# Mutating a nanobody against a bacterial HEPN domain

The target was a bacterial HEPN domain-containing protein, possibly one domain of a longer chain.

Target sequence: MPDKKESLYPTDWIKKAKQDLDRVRRRLEDSDFEDGAFHLQQALEKYLKAYLLSKGWKLKRIHDLEELLDESIKHNPKFERFRKTCQKATGYYLIDRYPFITESPSLKEIQSALREGEKIARFILKEMGI

The binder was a nanobody of 122 residues.

Starting sequence: QVQLVESGGGVVQAGGSLRLSCAASGSFSDSYIVAWYRQAPGNVRRLVAAIRLSDGRTNYEDSVRGRFTISRDNAENTVSLQMNSLKPEDTAIYYCNVFLLQNGVPTRISSWGQGTQVTVSS

Computed backbone of the complex, before any changes:
Amino acid sequence: MPDKKESLYPTDWIKKAKQDLDRVRRRLEDSDFEDGAFHLQQALEKYLKAYLLSKGWKLKRIHDLEELLDESIKHNPKFERFRKTCQKATGYYLIDRYPFITESPSLKEIQSALREGEKIARFILKEMGI
Amino acid sequence: QVQLVESGGGVVQAGGSLRLSCAASGSFSDSYIVAWYRQAPGNVRRLVAAIRLSDGRTNYEDSVRGRFTISRDNAENTVSLQMNSLKPEDTAIYYCNVFLLQNGVPTRISSWGQGTQVTVSS
Repeated sequence: MPDKKESLYPTDWIKKAKQDLDRVRRRLEDSDFEDGAFHLQQALEKYLKAYLLSKGWKLKRIHDLEELLDESIKHNPKFERFRKTCQKATGYYLIDRYPFITESPSLKEIQSALREGEKIARFILKEMGI
Repeated sequence: QVQLVESGGGVVQAGGSLRLSCAASGSFSDSYIVAWYRQAPGNVRRLVAAIRLSDGRTNYEDSVRGRFTISRDNAENTVSLQMNSLKPEDTAIYYCNVFLLQNGVPTRISSWGQGTQVTVSS
């Protein structure tokens, strides 16, 4: 039986990831670049977890995109091309964790990261046959 | 990428103290954030403490606030984690990591090292 706290179905994670991508776009329209960055990290985290769950990975509460990427590379080495994007987007999660960071990412920064994140999303969907 | 070596772990009785050290392959830059993480058995690595080297500002997770102190040692070219009033739940492998802070975004520029084991017995 599935864990009642968090879904084990990869498609549930894909649905949530797509919702987070939509939130990024809305936050950029509202000039809320910190929240846009956060939701981009959340989207990529969920896409990577969906992929890993589809490969039999045991669900873990990991927010570090590079760690999720390393697990994904064990299944398909082509994931390596997304390393820089995962390194940067992990930082978007950490902005809230470090209260001494008071600067915000720029619109240009988040737009670029969103374009790269969409490539990761498309790659994962293709690898999952959907 | 910055290479890091963690040291100073060991076995200690509850209530005891340990001082962990994080050494870098080069000098620590003022542009860095240095963070300590820990990973208990069966769990993921979790942030414990962080220091921004440009001005020495720190942040701690609630479970360690008031017991742990992160600090920079310029003479030794290290970042240390002083751990006092240790509890069995502090048992974990401790890791340090380095982030470069640019334009409000901390980007990891180190890889995970082997870590240093801390075991607190009751």

Both chains are numbered sequentially, without an antibody numbering scheme. The site on the target combined an acidic patch (D64, E66, E67), a helical stretch from Q87 to R97, and a loop carrying Y98, P99, F100 and I101. The nanobody's CDR1 and CDR2 met that loop, while CDR3 reached across to the helix and the acidic patch.

All structures and binding effects here were predicted by computation, not measured. Each mutant was built from, and compared with, the best design so far, called the working design.

## R52K/N103A/R108K

Predicted affinity rose with R52K/N103A/R108K. In CDR3, K108 kept the arginine's salt bridges to target D64 and E66 and added a backbone hydrogen bond with Q87. In CDR2, K52 stayed against target F100 but lost a hydrogen bond to its backbone, while binder position 103 remained peripheral. The gain could not be assigned to one mutation, and all three entered the working design.

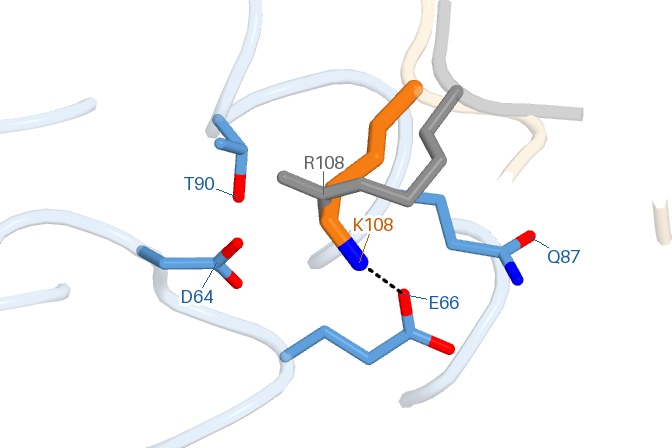
R108K beside target D64, E66, Q87 and T90, with the old side chain gray, the new one orange and target residues blue. Only one of the repeated predictions is pictured each time, with dashes for its possible hydrogen bonds; a bond that most other predictions lack is treated as absent in the text.

## N59Q/K108Q

N59Q/K108Q was predicted to weaken binding. Q59 in CDR2 added a hydrogen bond to the backbone of target F100, but neutral Q108 gave up both salt bridges and the bond to target Q87. Losing a positive charge at the acidic patch probably outweighed the new bond. The working design stayed unchanged.

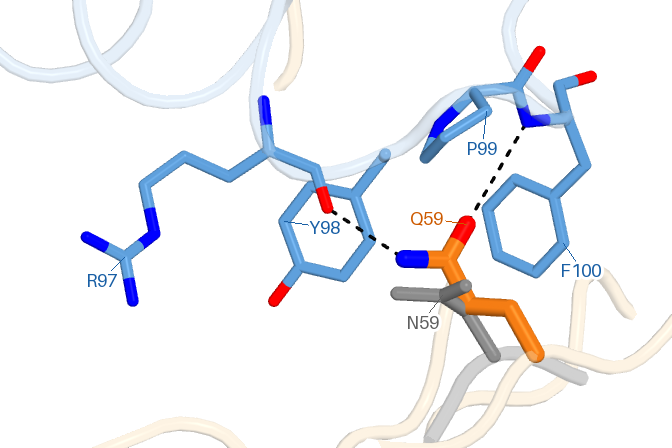
N59Q near target R97, Y98, P99 and F100.

## K52I/L101F/P106Y

The predicted effect of K52I/L101F/P106Y was strongly negative. In the working design, CDR3 residues L101 and P106 both rested on target I101, with P106 also meeting G91 and I95. Two aromatic rings may have crowded this area, but the mutant could not be placed reliably enough to tell.

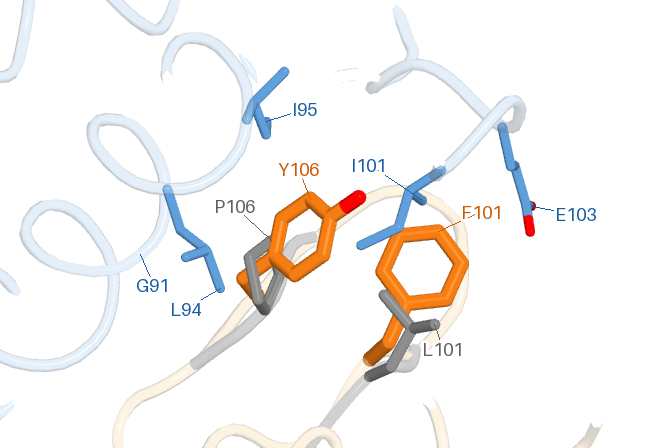
P106Y and L101F near target G91, L94, I95 and I101.

## I33T/L101H

With I33T/L101H, predicted affinity fell sharply, and no dependable complex emerged. Binder I33 in CDR1 had touched target Y98, F100 and I101, and binder L101 had shared the last of these. More polar side chains plausibly made a poor cover for this hydrophobic surface.

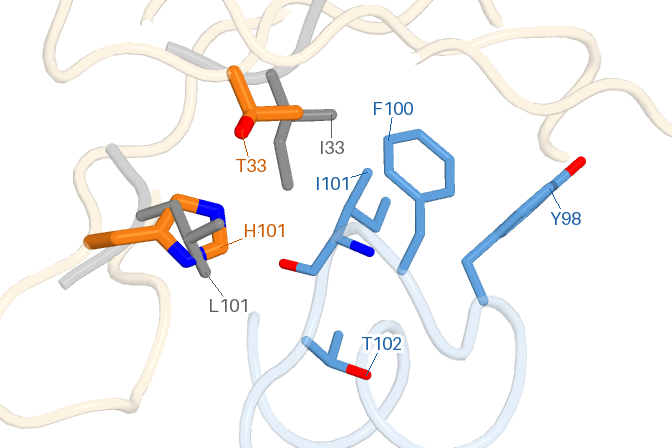
I33T and L101H near target Y98, F100 and I101.

## A103K/G104R

A103K/G104R was inferior by the score. Binder K103 only grazed target E109. R104 lay along target E103, S104 and P105, but the glycine's backbone hydrogen bond to E103 disappeared, as did binder L101's contact with target I101. Neither new charge found a salt bridge, and the mutant was dropped.

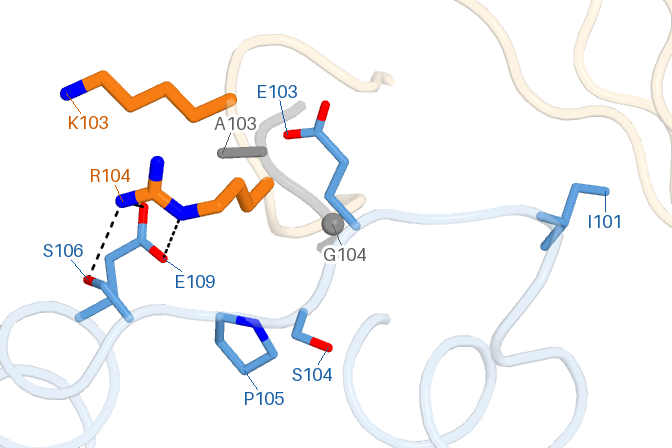
G104R and A103K near target E103, S104, P105 and E109.

## I51V/G104W

I51V/G104W was predicted to weaken binding greatly, and its placement was uncertain. Binder I51 had hardly met the target, so suspicion fell on the tryptophan. Glycine allows backbone shapes that other residues resist, and CDR3 may have needed that freedom at position 104.

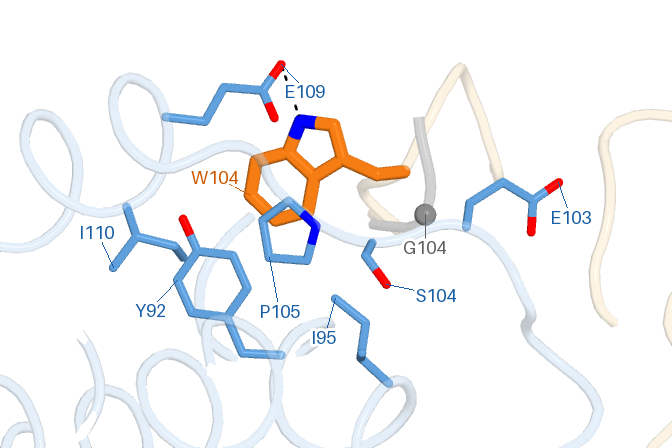
G104W near target Y92, I95, E103 and P105.

## A35Y/P106L/K108H

Predicted affinity dropped steeply for A35Y/P106L/K108H. Y35 in CDR1 gained contact with target L94 and Y98, and L106 traded target I101 for L94. H108 hydrogen-bonded to target E66, but histidine is mostly neutral and both salt bridges were gone. The added hydrophobic contact apparently could not compensate.

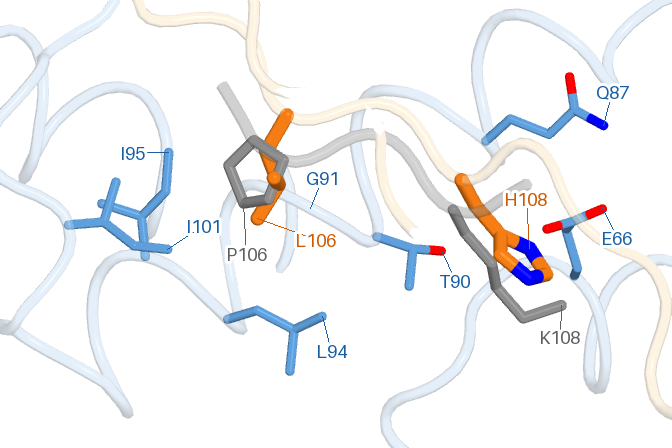
P106L and K108H near target E66, Q87, G91, L94 and I95.

## K52R/A103G/K108Q

K52R/A103G/K108Q was far inferior by the score and yielded no trustworthy structure. Arginine at binder position 52 had been tolerated in the starting design, and position 103 made little contact. That left the lost charge at 108 as a likely contributor, though extra flexibility from G103 may also have mattered.

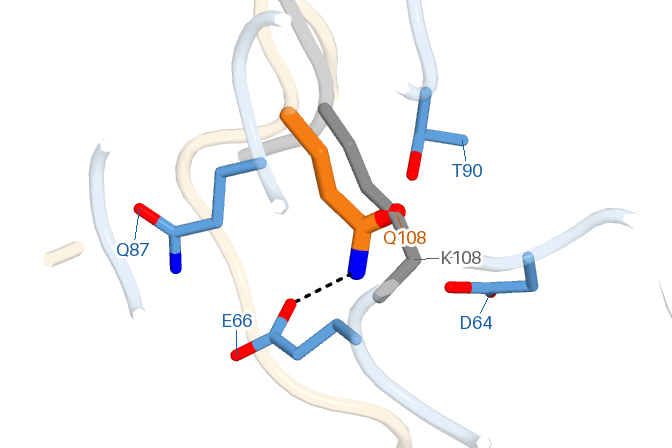
K108Q near target D64, E66, Q87 and T90.

## A50R/I51Q

For A50R/I51Q, both in CDR2, the predicted effect was negative. R50 hydrogen-bonded to the backbone of target L94, while Q51 stayed marginal. However, binder positions 33, 47 and 50 all lost contact with target Y98, suggesting that the long arginine disturbed the fit around that ring.

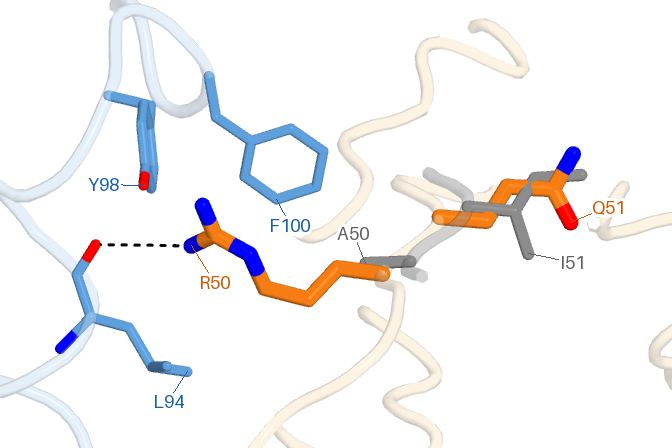
A50R and I51Q near target L94, Y98 and F100.

## G104S/P106F

G104S/P106F lowered predicted affinity considerably. Binder F106 reached more of the target than proline had, adding L94 and Y98. Yet S104 lost the backbone bond to target E103, and binder L101 and V105 lost target I101 and Y92, respectively. Replacing both glycine and proline may have reshaped CDR3 unfavorably.

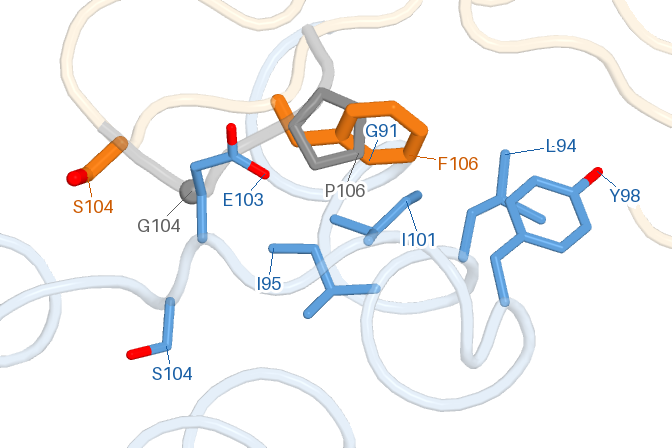
P106F and G104S near target L94, I95, Y98, I101 and E103.

## A35Q/R57S

A35Q/R57S was predicted to strengthen binding. Where alanine had scarcely reached target Y98, Q35 formed a hydrogen bond with it, and the smaller S57 in CDR2 kept contact with target F100. Binder F99 also spread onto target T90 and G91, although binder N59 lost its bond to the backbone of target R97. The new hydrogen bond may have helped, but the mutations were not tested separately. Both joined the working design.

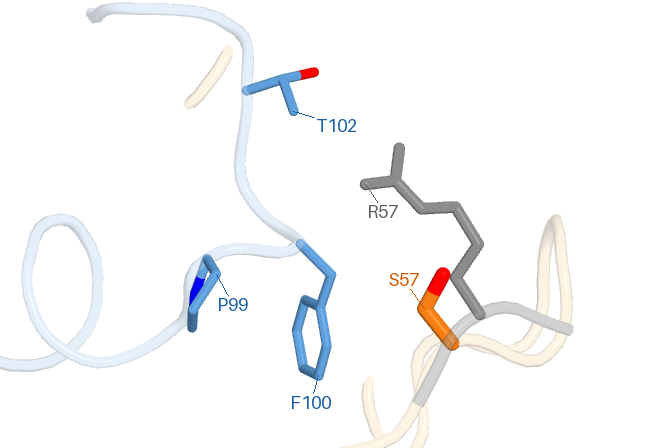
R57S near target P99, F100 and T102.

## S57F/N59V/F99E

The predicted effect of S57F/N59V/F99E was severely negative, with no reliable binding arrangement. Binder S57 and N59 had bordered target F100, and binder F99 in CDR3 had covered target T90, G91 and L94. A charged glutamate probably suited that uncharged helical face poorly, although the CDR2 mutations could have contributed.

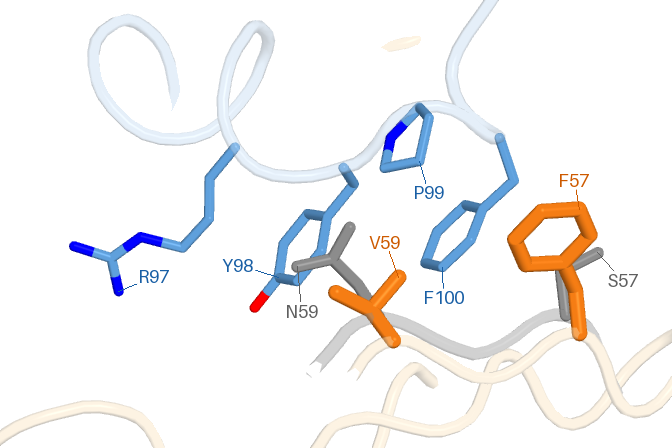
N59V and S57F near target R97, Y98, P99 and F100.

## F99Y/P106L

Predicted affinity fell with F99Y/P106L. Binder Y99 kept the phenylalanine's partners, while L106 exchanged target I95 for L94 and I101. Next door, binder V105 lost target Y92 and binder T107 lost target K88. This hinted that the rigid proline helped position its neighbors, and the working design kept it.

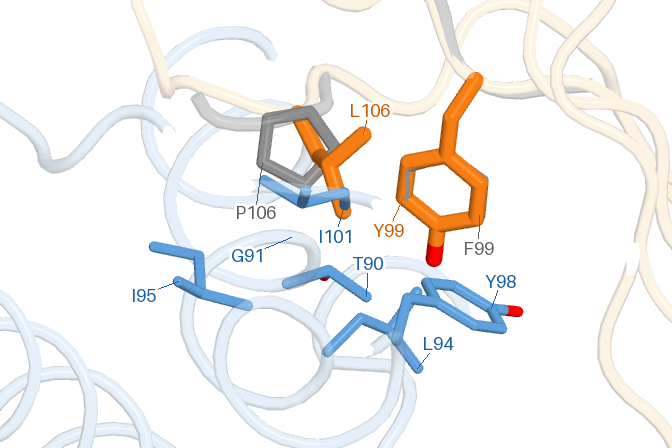
P106L and F99Y near target T90, G91, L94, I95 and I101.

## L101T/G104E

L101T/G104E was predicted to weaken binding substantially, and the complex could not be modelled with confidence. Threonine offered target I101 less hydrophobic surface than leucine had. Glutamate both removed the flexible glycine and put a negative charge near target E103, so either mutation could have been responsible.

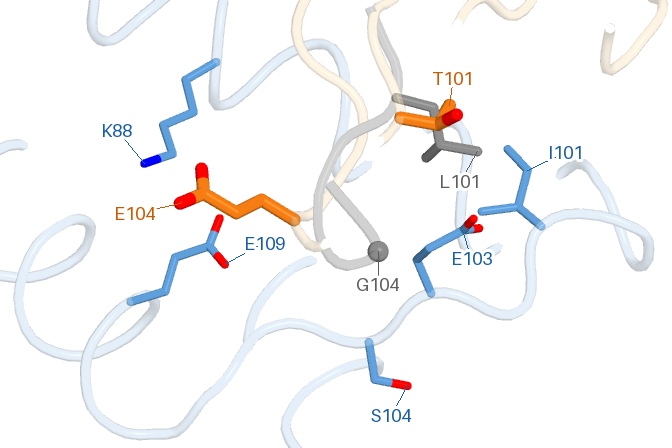
G104E and L101T near target I101, E103, S104 and E109.

## T58S/N59F

T58S/N59F was superior by the score. In CDR2, position 58 stayed at the fringe, but F59 added target P99 to the asparagine's contacts with Y98 and F100. Binder Q35 also settled against target Y98. A phenyl ring suited this aromatic, proline-containing loop and was the likelier source of the gain. Both mutations were carried into the working design.

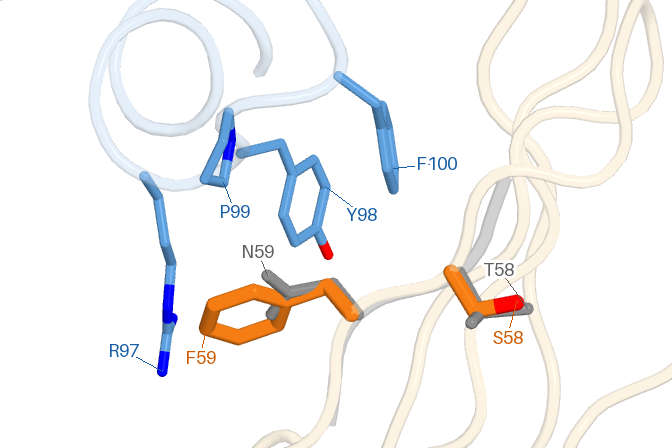
N59F and T58S near target R97, Y98, P99 and F100.

## F59Y/F99Y/K108I

The predicted effect of F59Y/F99Y/K108I was negative. Binder Y59 added contact with target R97, and binder Y99 lost target T90. I108 still touched target Q87 but left D64 and E66 without their salt bridges, probably the largest cost. The mutant was set aside.

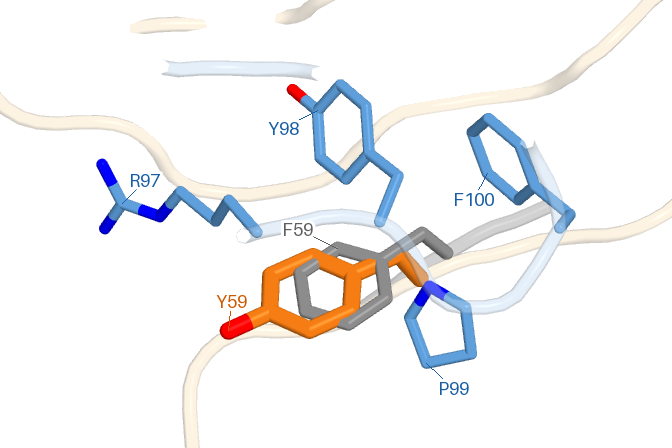
F59Y near target R97, Y98, P99 and F100.

## The final design

The best design overall carried A35Q/R52K/R57S/T58S/N59F/N103A/R108K. It was far superior to the starting nanobody by the score, and its interface was predicted with confidence.

Final sequence: QVQLVESGGGVVQAGGSLRLSCAASGSFSDSYIVQWYRQAPGNVRRLVAAIKLSDGSSFYEDSVRGRFTISRDNAENTVSLQMNSLKPEDTAIYYCNVFLLQAGVPTKISSWGQGTQVTVSS

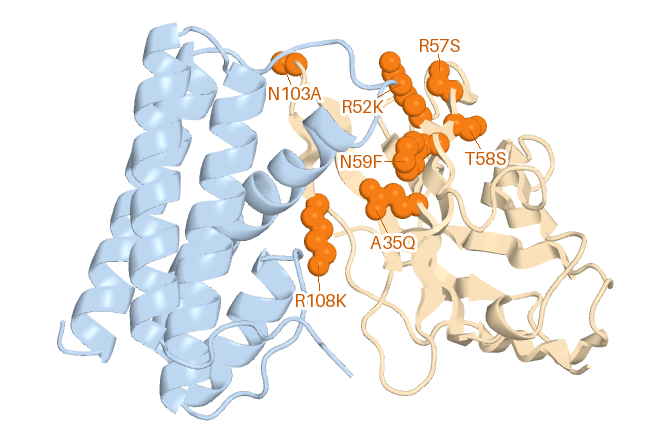
The final complex, with the target pale blue, the binder pale orange and side chains that differ from the start as orange spheres.

## What this target wants

At the acidic patch, the predictions favored positive charge: binder K108 paired with target D64 and E66, and framework R45 with target E67. Every mutant with glutamine, histidine or isoleucine at 108 fared worse.

Around the target's Y98–I101 loop, they favored hydrophobic cover from binder I33, L47, F59 and L101, a small residue at 50, and hydrogen bonds from Q35 and K52. Against the target helix, they favored binder F99 over T90, G91 and L94, and P106 over G91 and I95.

They disfavored replacing binder G104, L101 or P106, even when a larger side chain reached more of the target. Because mutations always came in groups, these preferences remain inferences, best supported where several different replacements pointed the same way.